The starting design is a 92-residue minibinder that lays two helices against its target, an alkyl hydroperoxide reductase subunit C/thiol specific antioxidant domain-containing protein from Mycobacteriaceae.

Target sequence: MTLKNSAITLVAIVILATGCSPARTLFTSQQLPAANPHASTLTAEPLVPWQLQFIAQSLDGGGFSGEDLWGKPTVLWFWEPSCAACKSQATIVRAAAAKHPGITFVGVGIKASATDLRAFIRNHPMEFTQVIDTSTNISSRFGITQSPAYAFITEGGVINTAKKPLSQHDLTKQVNKLNDA

Starting design: SRERRRELRRLLREFLENRRKIRIKRKMLRSQIRMFREDVQEARQNGDEEERRQQIQYLIESFRQIIIRIRQYRRNRRINQQQMQQIRRALS

A model of the two together, with the target as the first chain:
């Protein structure tokens, strides 16, 4: 089944309409439902983007909540043990993490057992948290189906991805954008 | 009156804080829509059928999440507009 431009057009139209003028005069007398005062005054949804609303296990056995990353400029590095480029990428990511202590780095091990993920990290030690994503529950939120890949998340929850290996220079460039955001 | 000025100051503070939160959410939503469009293009260009199937499953979920967030954004915009009307009434 072919994806049509209609889904993109509909989403774009809705976003543009929410920013438009008071031509919404048809809605000037629009009564909000008799809103529960609790619901009306408390801007009900969390600020955390839905991509970070996950729970996972870390490789060292503790629980990890993606919501703890809210408000922190963050690099997620997606990797898997069978990934040929991931060994050299591990060296690059480790160096970037050491150079940028104000940035939170989290490794996300995808598509492999916890045993295989631990074996990889034992051979490529990292100075930052590694989480288990065997089922791709985390990576799918970022549209990531292959490794190595990256998600760059500003402290305000703006997300950009890179779905390829990155050179040391290109990774540093992306990390520096997080500091400037 | 003094009490009226205090109430106006409270309404302004609440309005401005909610406008700030709405602005943060709009930026976030824009990035999620940008990612969705990029991921649609990637899926259209992917020749690997199994990988494309996985991409499409993700896109369906991402679209649902975007719709939810658009509805939330619209609701918050309406609340913020009501707060502005309260301020206008307090000034008259």
């Amino acid at each position: 089944m072919t994806l049509k431009n209609s889904a993109i057009t509909l989403v774009a139209i809705v976003i543009l309409a929410t920013g438009c003028s008071p031509a919404r005069t048809l809605f000037t007398s629009q009564q909000l439902p008799a809103a529960n005062p609790h619901a009306s005054t408390l801007t009900a949804e969390p600020l955390v983007p839905w991509q970070l609303q996950f729970i996972a296990q870390s490789l060292d056995g503790g629980g990890f909540s993606g919501e703890d990353l809210w408000g922190k400029p963050t690099v997620l590095w997606f990797w898997e043990p069978s990934c040929a480029a991931c060994k050299s990428q591990a060296t690059i990511v480790r160096a970037a993490a050491a150079k940028h202590p104000g940035i939170t780095f989290v490794g996300v091990g995808i598509k492999a057992s916890a045993t295989d993920l631990r074996a990889f990290i034992r051979n490529h030690p990292m100075e930052f948290t590694q989480v288990i994503d065997t089922s791709t529950n985390i990576s799918s939120r970022f549209g990531i189906t292959q490794s190595p890949a990256y998600a760059f998340i500003t402290e305000g929850g703006v997300i950009n991805t890179a779905k390829k290996p990155l050179s040391q220079h290109d990774l540093t460039k992306q990390v520096n954008k997080l500091n400037d955001a | 009156s003094r009490e009226r000025r205090r109430e106006l100051r409270r309404l302004l503070r609440e309005f401005l804080e909610n406008r700030r939160k709405i602005r943060i959410k709009r930026k976030m939503l824009r990035s999620q829509i940008r990612m969705f469009r990029e991921d649609v293009q990637e899926a259209r260009q992917n020749g690997d059928e199994e990988e494309r199937r996985q991409q499409i499953q993700y896109l369906i979920e991402s679209f649902r999440q975007i719709i939810i967030r658009i509805r939330q954004y619209r609701r918050n915009r309406r609340i913020n507009q009501q707060q502005m009307q309260q301020i206008r009434r307090a000034l008259s």

All structures and binding effects here are computed predictions, not laboratory measurements.

On the binder's first helix, K25 hydrogen-bonds to the backbone of target P46, and M28 nestles against target L47, P49, W70 and G157. Binder S31 and R34 hydrogen-bond to the backbone of target I159, in a strand. Binder Q32 bonds to target Q51, while binder D39 and E42 form salt bridges with target K163. On the second helix, E51 bonds to target T145 and Q146, and Y58 and I79 rest against target S140 and S40, respectively.

## Trial 1

Q: What happens when the binder takes R34S/Y58M, one change in each helix?

A: The predicted effect is negative. Serine loses the hydrogen bonds R34 makes to target I159 and N160, probably because it is too short. M58 keeps tyrosine's contact with target S140 and adds G143 and T145 as the binder shifts. The lost bonds may outweigh this extra packing, though the changes are not separated.

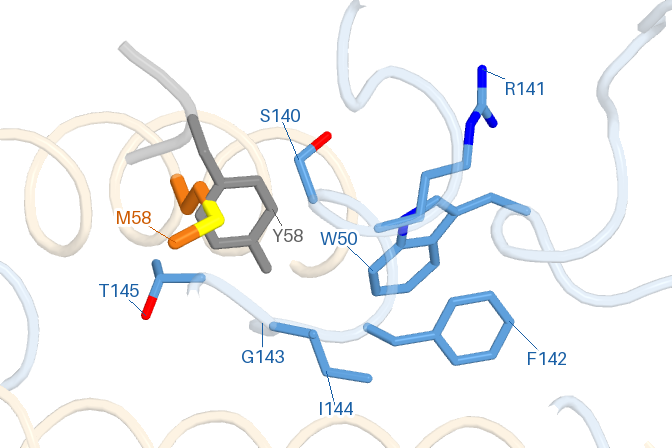
Y58M beside target S140, G143 and T145, with the old side chain gray, the new one orange and target residues blue. Dashes in these pictures mark polar contacts in a single prediction; the description keeps to bonds found in a majority of the models.

## Trial 2

Q: How does the starting design respond to L29V/Y58K?

A: The predicted effect is strongly negative, and the binder has no reliable placement. Beforehand, L29 only grazes target I15 and Y58 lies against target S140. A charge may be unwelcome at 58, or branched valine may weaken the first helix.

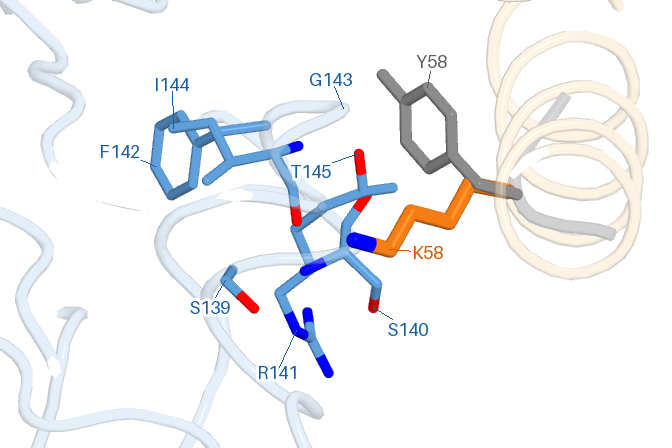
Y58K overlaid on the earlier pose, near target S140, R141 and F142.

## Trial 3

Q: What does Y58N/I79V, which shrinks two side chains on the second helix, do?

A: Its predicted effect is positive. N58 retains the contact with target S140, while position 79 moves from target S40 to L42. In the shifted pose, binder K21, I22 and R69 gain packing with target L47, L42 and W50, respectively. Smaller side chains may let the helices settle better, but neither change earns the credit alone. Both carry forward in the current lead.

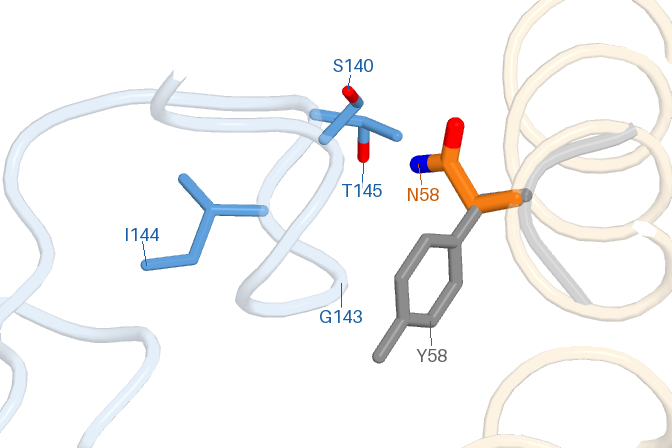
Y58N near target S140, G143 and T145, with the old binder superimposed on the new pose.

## Trial 4

Q: How does the current lead fare with E14R/R71Y?

A: The pair has a large negative predicted effect, leaving the pose uncertain. In the lead, E14 hydrogen-bonds to target S40, and R71 has no lasting target contact. Arginine reverses the charge at 14 and cannot accept a hydrogen bond as glutamate does, which may contribute.

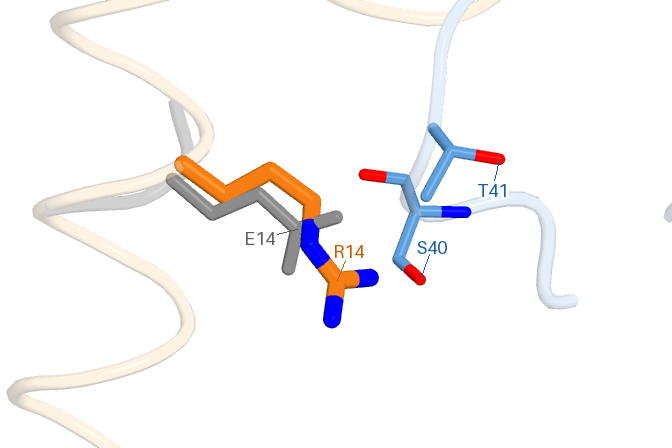
E14R placed on the earlier pose, beside target S40 and T41.

## Trial 5

Q: What follows from D39Q/S62R, which raises the binder's net positive charge?

A: The predicted effect is sharply negative, with no dependable pose. Neutral glutamine cannot reproduce the salt bridge from D39 to target K163. S62 just brushes target W50, where a long arginine might crowd the interface. Either change could be responsible.

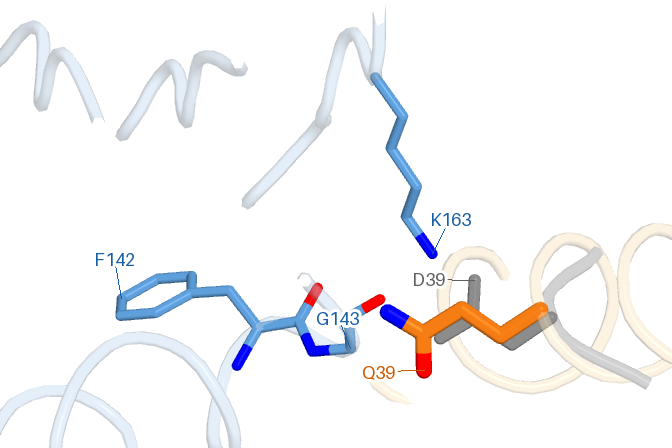
D39Q overlaid on the earlier pose, near target F142, G143 and K163.

## Trial 6

Q: Suppose the binder carries R34Q/Q72K. What results?

A: A large negative effect is predicted, and no clear binding arrangement emerges. In the lead, R34 bonds to the target's I159 backbone and N160, while Q72 leans on target E45. Glutamine can donate hydrogen bonds but may lack arginine's reach. A cost from Q72K is also possible.

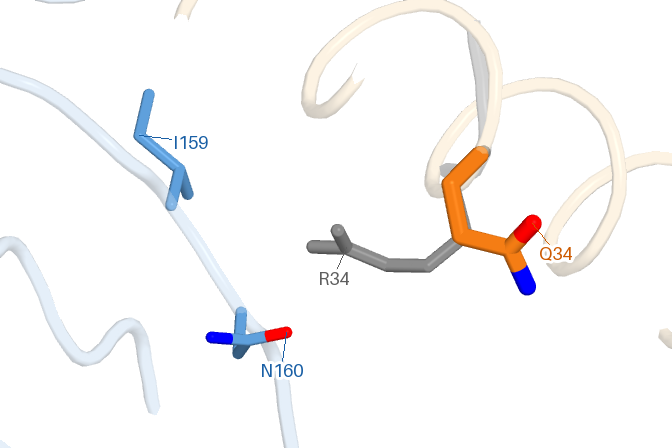
R34Q superimposed on the earlier pose, next to target I159 and N160.

## Trial 7

Q: What comes of replacing two first-helix methionines through M28T/M35V?

A: The predicted effect is heavily negative, and the binder cannot be placed with confidence. The lead's M28 fits against target P49, W70 and G157, and its M35 against target I159. Threonine and valine are shorter and less suited to helices, so they may both reduce this packing and unsettle the helix.

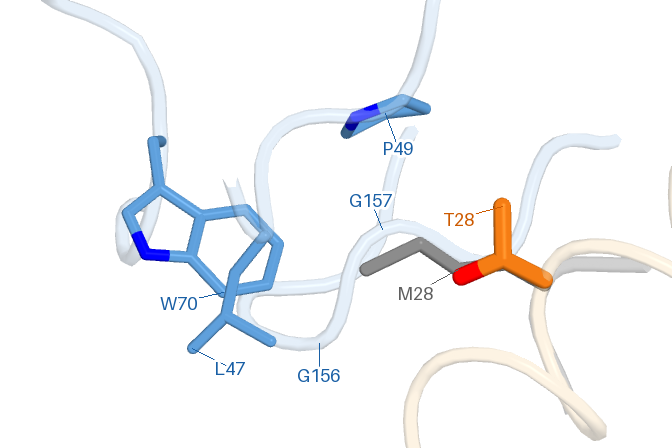
M28T set on the earlier pose, among target L47, P49, W70 and G157.

## Trial 8

Q: What does R34L do on its own?

A: This change is strongly negative in the prediction, with no trustworthy pose. Leucine's hydrocarbon side chain cannot replace arginine's hydrogen bonds at target I159 and N160. The cost here belongs to position 34, and a need for a long hydrogen-bond donor would also fit the serine and glutamine variants.

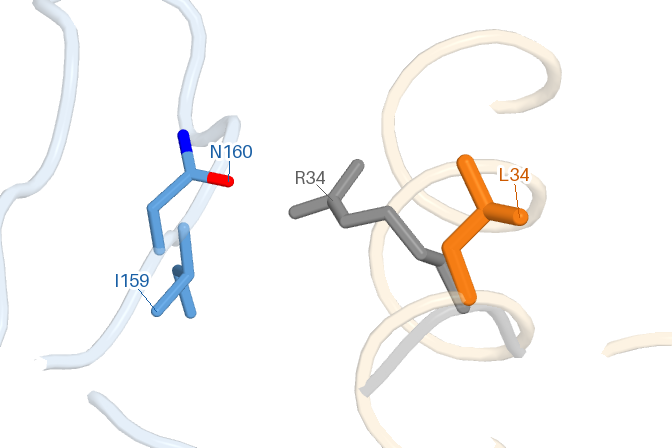
R34L overlaid on the earlier pose, beside target I159 and N160.

## Trial 9

Q: How does K27L, on the first helix, affect the current lead?

A: Its predicted effect is very negative, leaving the complex poorly defined. K27 makes only glancing contact with target V158, so the contacts do not explain a loss this large.

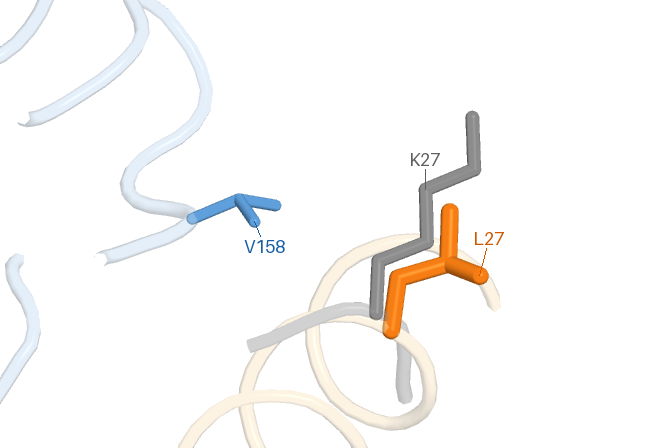
K27L placed on the earlier pose, near target V158.

## Trial 10

Q: What happens when E14N/R77Q swaps two charged binder residues for amides?

A: The effect is predicted to be strongly negative, without a reliable pose. R77 has no persistent partner on the target, whereas E14 bonds to target S40. Shorter, neutral asparagine may hold that bond poorly. A preference for glutamate would also fit trial 4, but both trials include a second change.

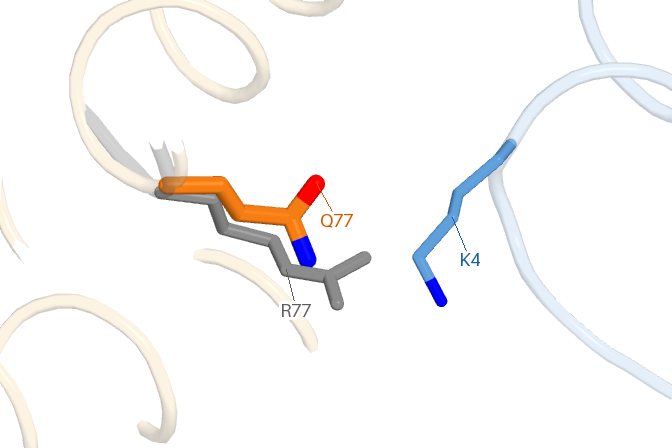
R77Q superimposed on the earlier pose, near target K4.

## Trial 11

Q: Where does M35W/I67L leave the design?

A: The predicted effect is large and negative, and the binder's position becomes uncertain. In the lead, M35 lies against target I159 and I67 makes no consistent target contact. With trial 7, this hints that flexible methionine fits better than either short valine or bulky tryptophan, although neither replacement is tested alone.

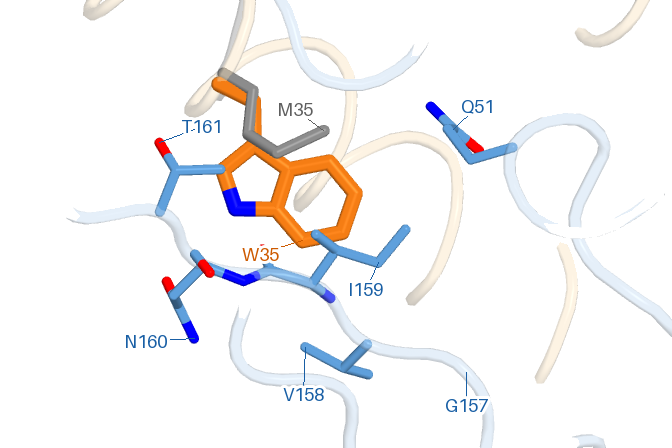
M35W set on the earlier pose, near target Q51, I159 and T161.

## Trial 12

Q: What is the effect of F63L, on the second helix?

A: The predicted effect is positive. Neither phenylalanine nor leucine touches the target steadily, and the shifted pose loses the packing of binder I22 against target L42, so contacts do not explain the gain. A smaller hydrophobic residue may alter how the helices sit together. F63L joins Y58N/I79V in the current lead.

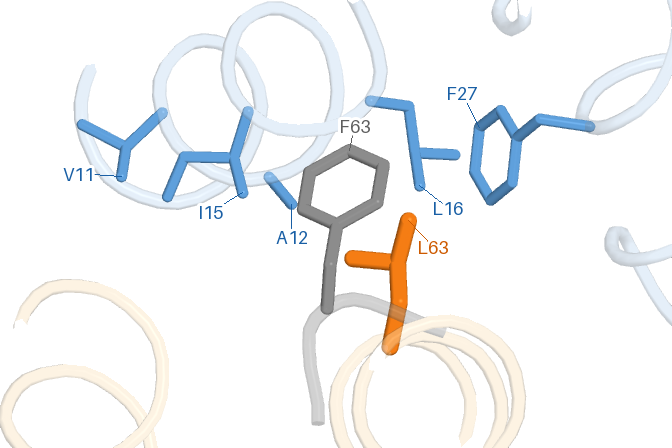
F63L with target V11, A12, I15, L16 and F27.

## Trial 13

Q: What if N18D/Q32E turns two first-helix amides into acids?

A: A strongly negative effect is predicted. D18 gains packing with target L42, where N18 has no regular contact. E32, however, loses glutamine's hydrogen bond to target Q51 and only skims W50 and Q51. As the pose moves, binder N76 gains a bond to target E45 and binder S31 stops packing against target V158.

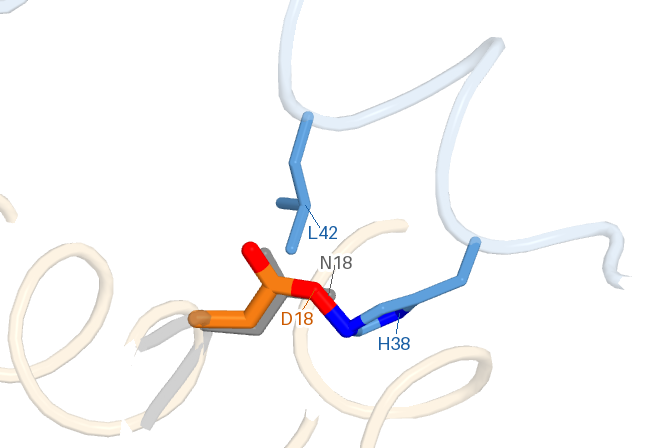
N18D near target H38 and L42, with the old binder overlaid on the new pose.

## Trial 14

Q: How does Q32E/F36H compare with the current lead?

A: The predicted effect is again strongly negative. E32 trades target Q51 for a hydrogen bond and packing with target W50, and binder S31 again slips off target V158. Position 36 has no steady contact before or after. Suspicion falls on the shared Q32E, since glutamate lacks the amide donor that may suit target Q51.

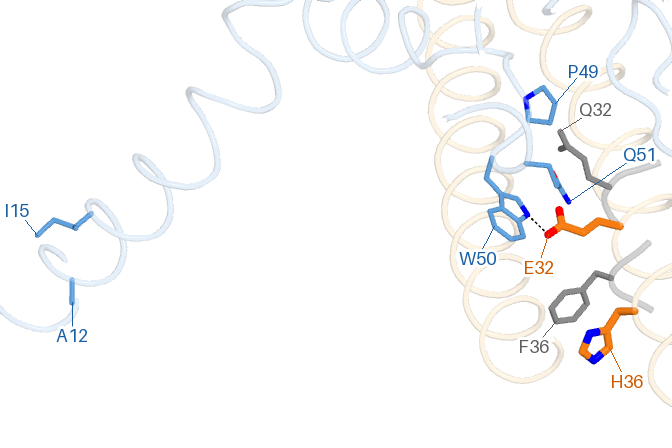
Q32E/F36H with target A12, I15, P49, W50 and Q51.

## Trial 15

Q: What does the binder change N18D do alone?

A: The predicted effect is about neutral, and the change is not kept. The pose shifts and D18 again meets target L42, without evident benefit. This points to Q32E as the source of the loss in trial 13.

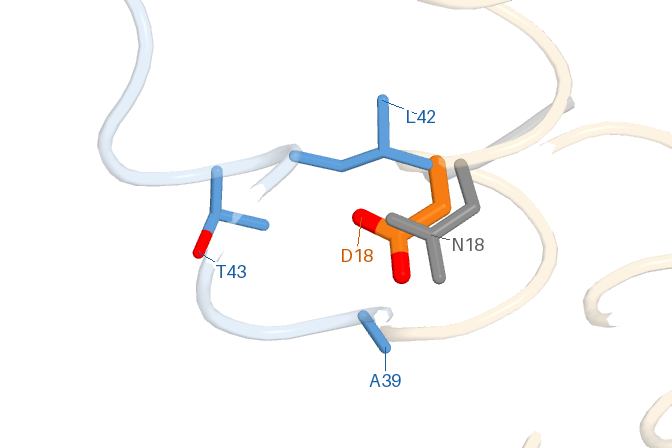
N18D beside target A39, L42 and T43, with the old binder superimposed on the new pose.

## Trial 16

Q: What results from Q54E/A90V, both on the second helix?

A: The pair's predicted effect is sharply negative, with no convincing pose. The lead's Q54 rests against target T145, while its A90 has no stable target contact. Partly burying a charge at 54 could be costly, but valine's share is unknown.

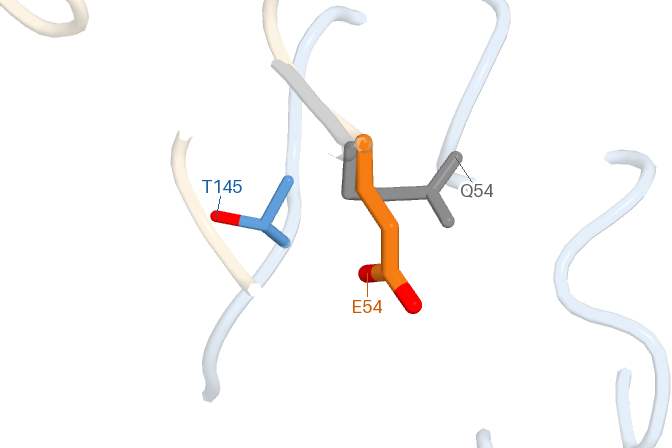
Q54E overlaid on the earlier pose, next to target T145.

## What the target wants

The best design overall is the one from trial 12, carrying Y58N/F63L/I79V. It is predicted to be far better than the start, with a confidently modelled interface.

Final design: SRERRRELRRLLREFLENRRKIRIKRKMLRSQIRMFREDVQEARQNGDEEERRQQIQNLIESLRQIIIRIRQYRRNRRVNQQQMQQIRRALS

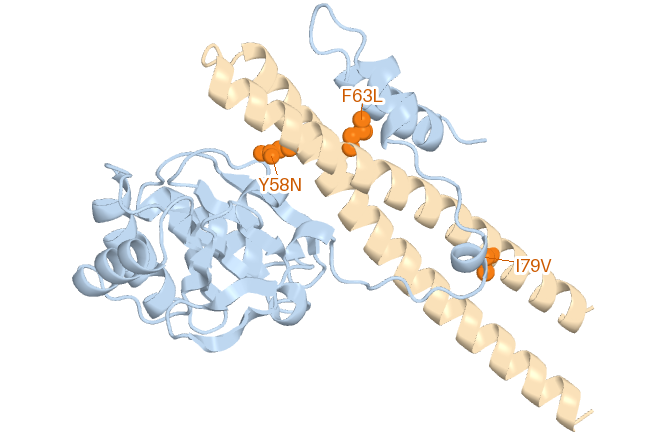
The whole final complex, with the target pale blue, the binder pale orange and side chains that differ from the start as orange spheres.

The predictions favor a first helix that combines hydrogen bonds with flexible hydrophobic packing. The clearest cases are binder R34, a long donor reaching target I159 and N160, and binder Q32, a neutral amide facing target Q51. Paired changes give weaker support for methionine at binder 28, against target L47, P49 and W70, and at 35, against target I159, and for an acid at 39, opposite target K163. Binder K25, S31, E42 and E51 also supply polar contacts but are never varied.

On the second helix, the predictions favor modest size: N58 by target S140 together with V79, which ends up against target S40, and leucine at 63. They argue against leucine at binder 27 or 34 and an acid at 32. Less certainly, they discourage replacing binder E14, shortening the interface methionines, enlarging M35, or placing a charge at 54 or 58.